# Tuning a minibinder against a HicA toxin

The target is a bacterial HicA family toxin from a type II toxin-antitoxin system.

Target sequence: MSGHHPPLSCAQVKSILKKLGFEPQPQKGTSHEHWKKRENGQLFKVTVDCPKQPFSHDLIRYMARQAGVTVKQFYDALRD

Starting minibinder sequence: SNAEAARRRRLREMILDYLEYIRDKRRIIREVLNGGAAGDEPGEDNERFIAMLRRMIREKMAVVRALRRRLA

Predicted starting complex, target first:
């Protein structure tokens, strides 16, 4: 029963990260993408591995923890 | 040569990037095991989550080993 939190594509995760205030960083020679945000003197870094899309609940949980938000907040950003 | 030196620098940078991922996943595993799962949803399956993170660590360590062999 995860209809409220379906698997997400890489494009959806990137849209969420942009809405959360993250910016993509240049990536050298790998498929990993780093997205960074500095807020209140704290640096947040999210790793996006697009080949693993659609991202499972557990991968989204991991990215939300990296972003400093709850899973609910992560999905809420997709709809904002 | 300058080309070979640049290639070896890139390989070392890739290794460091993968090691950072591994360290981050180990930190999160420790937090979940120690009850530091603040902000998680009720009913989360911690065993499955940790198993996923451990599998990803094993996969990235295999990459690190392969990259180190190319530097040897």

All structures and binding outcomes here are computed predictions, and none has been measured in an experiment.

## Trial 1: Positions 17 and 53

The binder receives alanine in place of Asp17 and tyrosine in place of Leu53, and is predicted to bind far more weakly than the starting design. Originally, Asp17 in the first helix hydrogen-bonds to target His34, while Leu53 in the second rests against target Tyr62.

The variant cannot be placed reliably on the target. Losing a hydrogen bond or crowding the interface with a ring could each be responsible, and this trial cannot separate them. Both mutations are dropped.

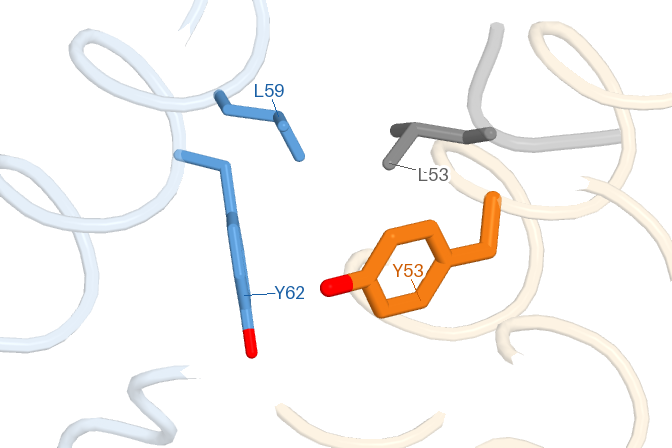
Tyrosine in place of binder Leu53, with the old side chain in gray, the new one in orange, and target Leu59 and Tyr62 in blue. Only one of the repeated predictions is pictured each time, with dashes for its possible hydrogen bonds; a bond that most other predictions lack is treated as absent in the text.

## Trial 2: Position 21

With tryptophan in place of Tyr21, predicted binding is sharply reduced. The tyrosine, on the binder's first helix, hydrogen-bonds to target His34 and lies against both that residue and Thr47. No dependable binding arrangement emerges for the variant. Tryptophan is aromatic too, but it is bulkier and lacks the hydroxyl, so this spot may depend on tyrosine's particular shape. Tyr21 stays.

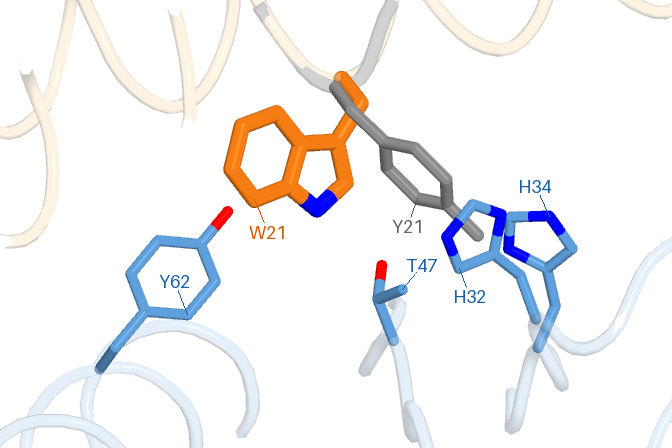
Tryptophan in place of binder Tyr21, overlaid on the earlier design's pose, with target His32, His34, Thr47 and Tyr62.

## Trial 3: Positions 20 and 28

Tryptophan in place of Glu20 and methionine in place of Ile28, both in the first helix, are together predicted to be helpful. Position 20 trades a salt bridge with target Lys45 for a broad ring touching target His34, Lys45 and Thr47. Met28 keeps isoleucine's contact with target Tyr62 and, being longer and more flexible, also reaches target Arg65.

Nearby, binder Asp17 gains hydrogen bonds to target Thr30 and His32, while binder Tyr21 lets go of target His34. This trial alone cannot credit either mutation. The pair is carried forward in the best design so far.

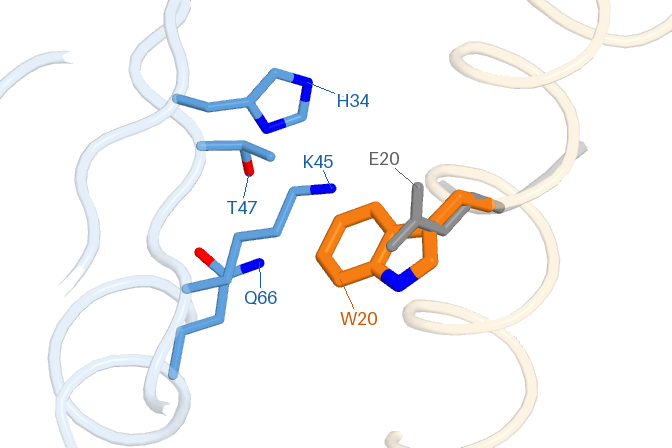
Tryptophan in place of binder Glu20, with target His34, Lys45, Thr47 and Gln66.

## Trial 4: Position 28

Arginine in place of Met28 is predicted to be very harmful compared with the best design so far. Methionine offers an uncharged surface to target Tyr62 and Arg65, and a positive charge here would plausibly repel Arg65. That remains an inference, since the variant's modeled complex is too uncertain to read. Met28 is retained.

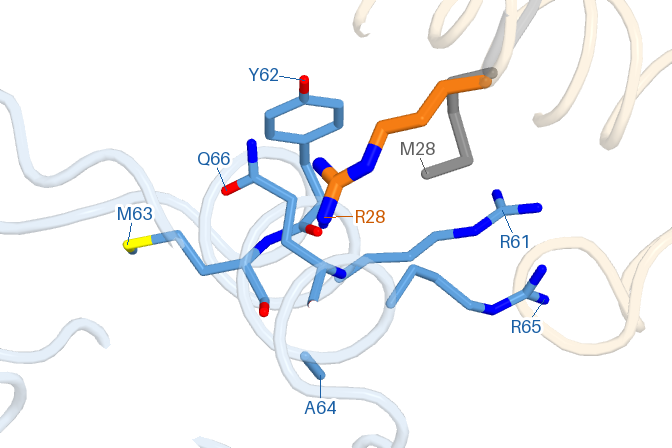
Arginine in place of binder Met28, overlaid on the earlier design's pose, with target Arg61 through Gln66.

## Trial 5: Positions 24 and 56

A variant with asparagine in place of Asp24 and isoleucine in place of Met56 is predicted to bind much more weakly. In the best design so far, Asp24 on the first helix hydrogen-bonds to target Tyr62 and Gln66, and Met56 on the second touches target Lys52 and Leu59.

Both mutations look conservative, yet asparagine removes a charge and turns a hydrogen-bond acceptor into a donor, while isoleucine branches close to the backbone. Either could matter, and there is no trustworthy structure to consult. Neither is kept.

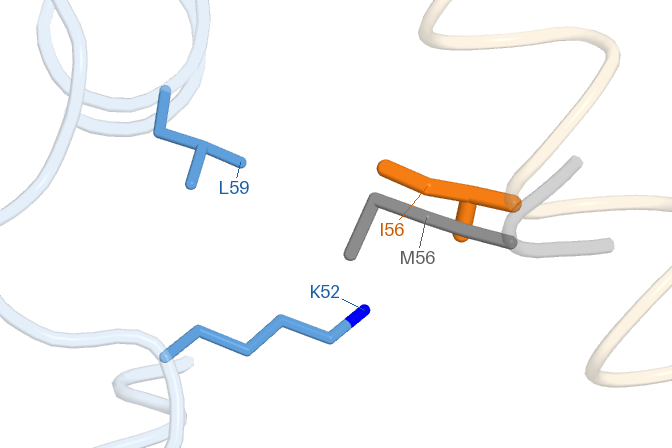
Isoleucine in place of binder Met56, with target Lys52 and Leu59.

## Trial 6: Position 63

Glutamate goes in place of Val63 in the second helix, and predicted binding is improved. Neither residue makes lasting contact with the target. Elsewhere, binder Asp17 loses its hydrogen bond to target Thr30, and binder Met56 parts from target Lys52, so the contacts do not explain the gain. Glutamate generally suits a helix better than valine and may help the binder hold its shape. Glu63 joins the best design so far.

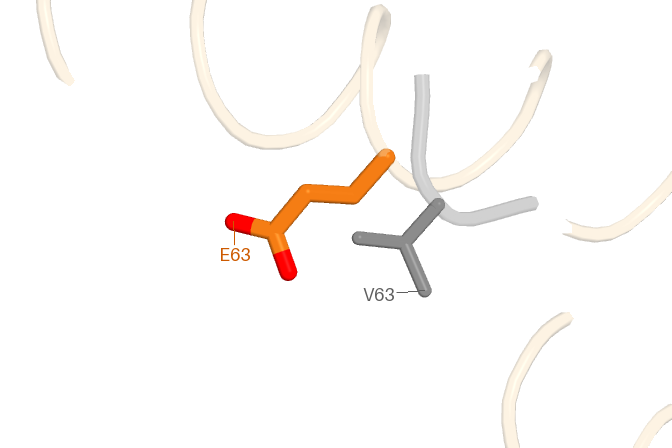
Glutamate in place of binder Val63, with no target residue close enough to be drawn.

## Trial 7: Position 25

With alanine in place of Lys25, the binder is predicted to bind more tightly. Before the mutation, this first-helix lysine leans on target Tyr62; afterward, the alanine's backbone hydrogen-bonds to that residue. Binder Tyr21 also reaches Tyr62, binder Asp17 regains its bond to target Thr30, and binder Arg48 settles against target Asp58, although binder Met56 loses touch with target Leu59.

A small, helix-friendly side chain may let the binder seat itself better around Tyr62. This becomes the best design so far.

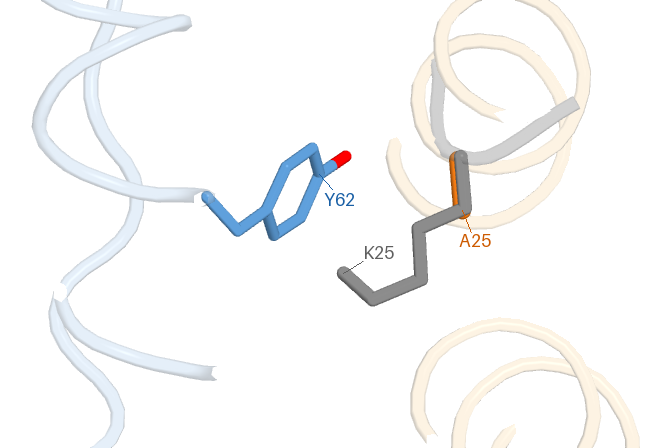
Alanine in place of binder Lys25, with target Tyr62.

## Trial 8: Position 53

Tryptophan in place of Leu53 is predicted to be harmful. The new side chain keeps leucine's contact with target Tyr62, reaches target Leu59 and hydrogen-bonds to the backbone of target Asp58. Other contacts rearrange: binder Glu31 gains a salt bridge to target Arg65, but binder Asp17 and Arg48 fit less closely against target His32 and Asp58, respectively.

Added contacts at one position need not help the whole interface. A large ring may fit poorly here, which would also agree with the tyrosine in trial 1. Leu53 stays.

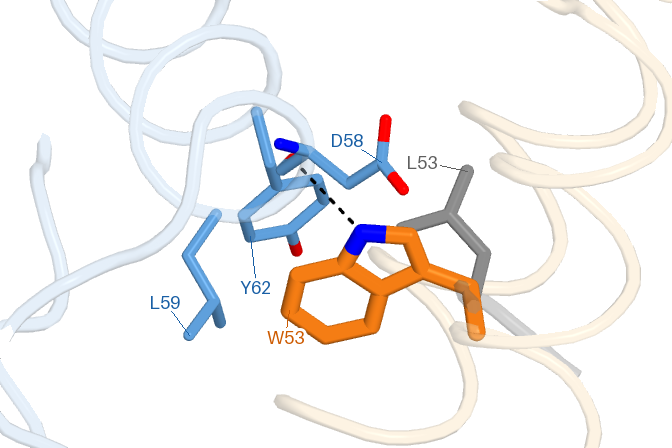
Tryptophan in place of binder Leu53, with target Asp58, Leu59 and Tyr62.

## Trial 9: Position 37

Leucine in place of Ala37 leaves predicted binding essentially unchanged. In the loop between the binder's helices, alanine only grazes target Arg65, whereas leucine lies against it. Nonpolar contact from a presumably mobile loop may be worth little, and the mutation is not adopted.

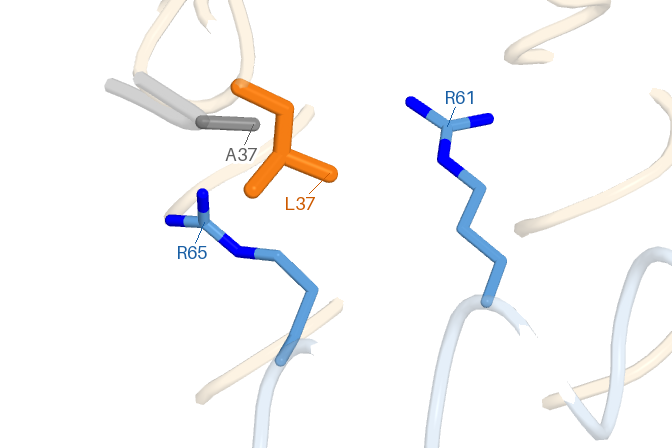
Leucine in place of binder Ala37, with target Arg61 and Arg65.

## Trial 10: Position 45

Serine in place of Asp45, in the same loop, is predicted to be harmless but no real help. Both residues have only marginal contact with target Arg61, which suggests that this particular negative charge contributes little. Binder Phe49 picks up a contact with target Arg65 without apparent benefit. The design keeps Asp45.

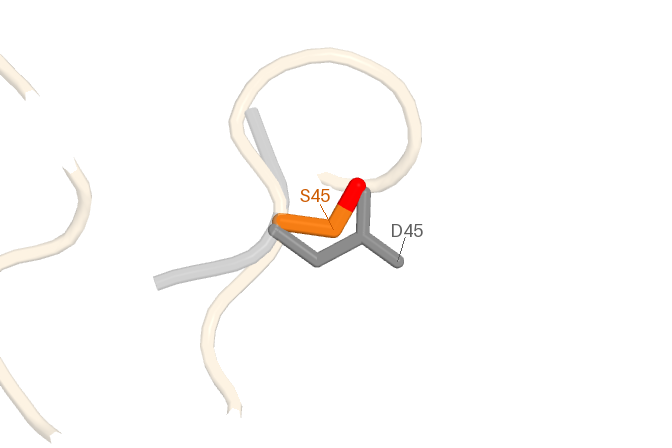
Serine in place of binder Asp45, with no target residue near enough to be shown.

## Trial 11: Position 24

When leucine stands in place of Asp24, predicted binding is reduced. Leucine touches target Gln66 but cannot reproduce aspartate's hydrogen bonds to that residue and target Tyr62. The binder also shifts: its Met14 and Asp17 leave target Thr30, Asp17 pairs with target Lys45, and its Tyr21 returns to target His34.

Aspartate's ability to accept hydrogen bonds seems to help position the first helix, a reading compatible with the asparagine in trial 5. Asp24 remains.

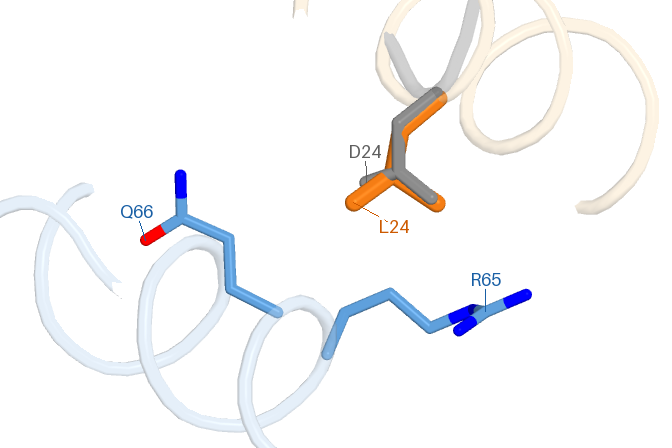
Leucine in place of binder Asp24, with the old binder overlaid on the new pose beside target Arg65 and Gln66.

## Trial 12: Position 37

With glycine in place of Ala37, predicted binding is about the same. A glancing contact with target Arg65 gives way to a hydrogen bond from the binder's backbone to target Arg61. Since glycine, alanine and leucine all fare similarly, this loop position appears tolerant of size. Ala37 is retained.

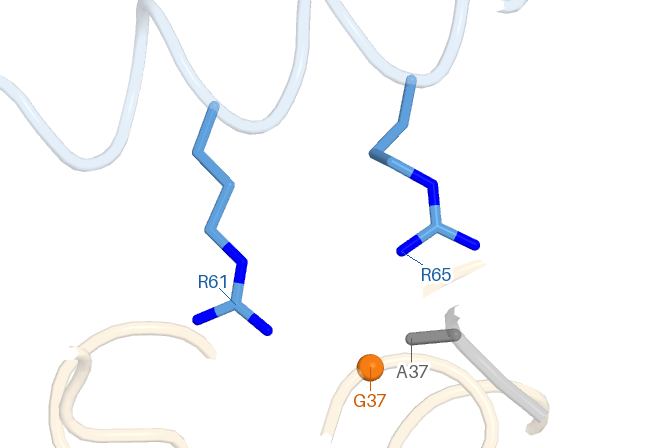
Glycine in place of binder Ala37, with target Arg61 and Arg65.

## Trial 13: Position 56

Leucine in place of Met56 is predicted to be harmless, with no clear gain. In this comparison methionine touches target Lys52, while leucine meets target Tyr62, and binder Trp20 adds a contact with target His34. One medium-sized hydrophobic residue can apparently stand in for the other, though this does not clear the differently branched isoleucine of trial 5. Met56 stays.

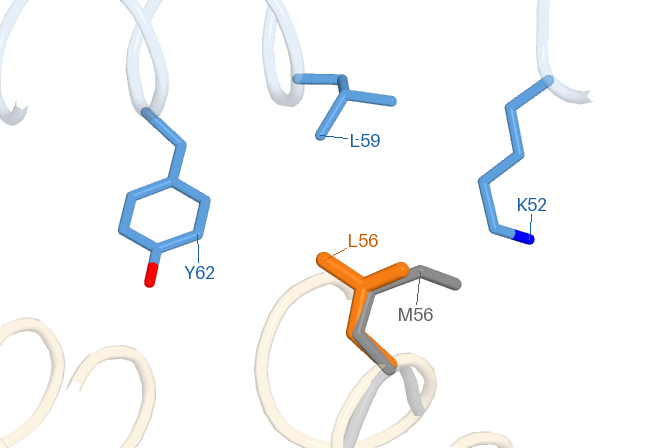
Leucine in place of binder Met56, with target Lys52, Leu59 and Tyr62.

## Trial 14: Position 49

Given arginine in place of Phe49, the binder is predicted to bind far more weakly. From the second helix, the phenylalanine ring spans target Asp58, Arg61 and Tyr62. Arginine keeps only the contact with Arg61 and brings a like charge close to it.

Binder Arg27 also ends up near target Arg65, and the binder's loop loses hydrogen bonds from Glu44 to target His57 and from Asn46 to target Arg61. Lost packing and repulsion probably both contribute. The mutation is discarded.

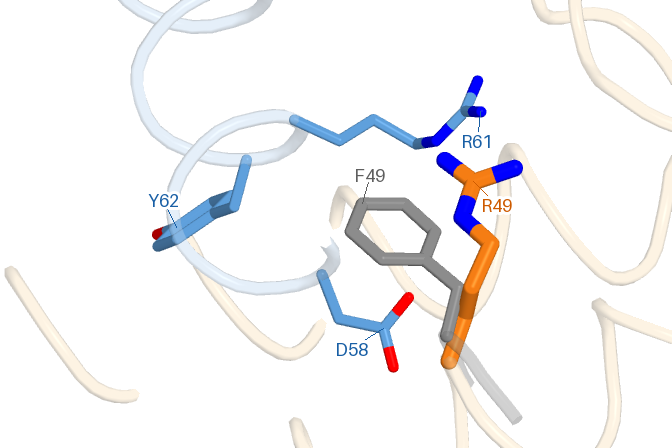
Arginine in place of binder Phe49, with target Asp58, Arg61 and Tyr62.

## Trial 15: Position 20

Glutamate in place of Trp20 restores the starting residue, and predicted binding is effectively unchanged. The ring's contact with target Lys45 becomes a salt bridge again. Binder Asp24 also pairs with Lys45, giving up its hydrogen bonds to target Tyr62 and Gln66, and binder Glu41 pairs with target Arg61.

The new salt bridges may offset the lost bonds, an option that neither leucine nor asparagine would offer at position 24. The result also hints that Met28 drove the gain in trial 3, although the design has changed since then. Trp20 is kept.

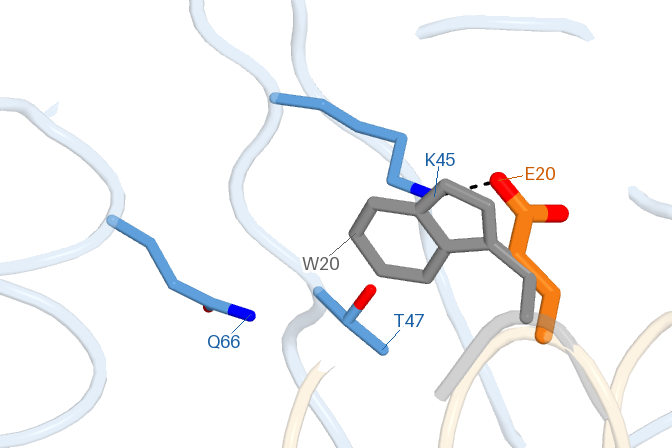
Glutamate in place of binder Trp20, with target Lys45, Thr47 and Gln66.

## Trial 16: Position 25

Serine in place of Ala25 is predicted to be harmful. Serine hydrogen-bonds to target Tyr62, as alanine does through its backbone. Binder Glu31 and Phe49 gain contacts with target Arg65, while binder Asp17 no longer nestles against target His32. Small size alone is apparently not enough: serine's lower helix preference, or the cost of taking its hydroxyl out of water, may count against it. Ala25 remains.

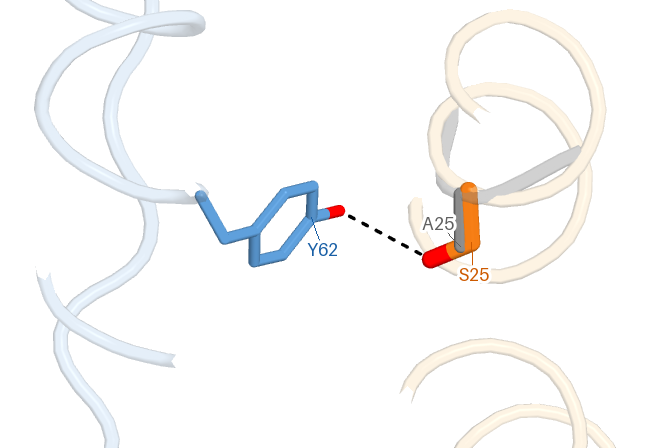
Serine in place of binder Ala25, with target Tyr62.

## The final design

The best design overall comes from trial 7. It carries tryptophan in place of Glu20, alanine in place of Lys25, methionine in place of Ile28 and glutamate in place of Val63. It is predicted to bind much more tightly than the starting design, with a confidently modeled interface.

Final sequence: SNAEAARRRRLREMILDYLWYIRDARRMIREVLNGGAAGDEPGEDNERFIAMLRRMIREKMAEVRALRRRLA

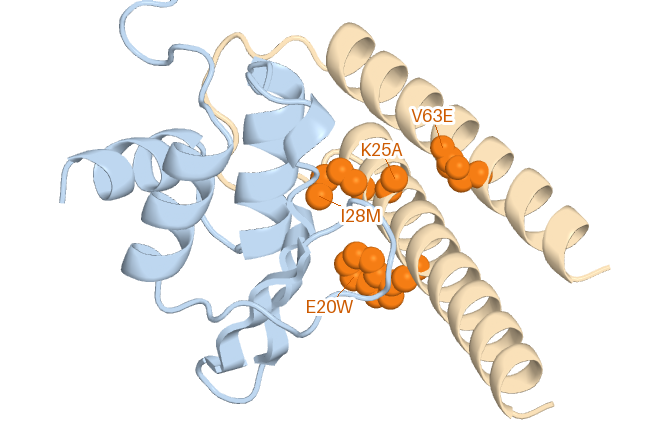
The whole final complex, with the target in pale blue, the binder in pale orange and the side chains that differ from the start as orange spheres.

## What this target wants from a binder

The predictions favor a snug, largely nonpolar surround for target Tyr62, built from binder Tyr21, Ala25, Met28, Phe49 and Leu53. That means tyrosine at 21, a small nonpolar residue at 25, a flexible uncharged one at 28, an aromatic ring at 49 and moderate bulk at 53.

Polar contacts frame this center in the model. Binder Asp24 bonds to target Tyr62 and Gln66, binder Asp17 engages target Thr30, His32 and His34, and the binder's acidic loop meets target Arg61 and Arg65. Binder positions 20, 37, 45 and 56 tolerate the single mutations tried, and glutamate is favored over valine at 63 despite making no steady contact.

The predictions argue against arginine at binder positions 28 and 49, next to the target's own arginines, and against tryptophan at 21 or 53, leucine at 24, and lysine or serine at 25.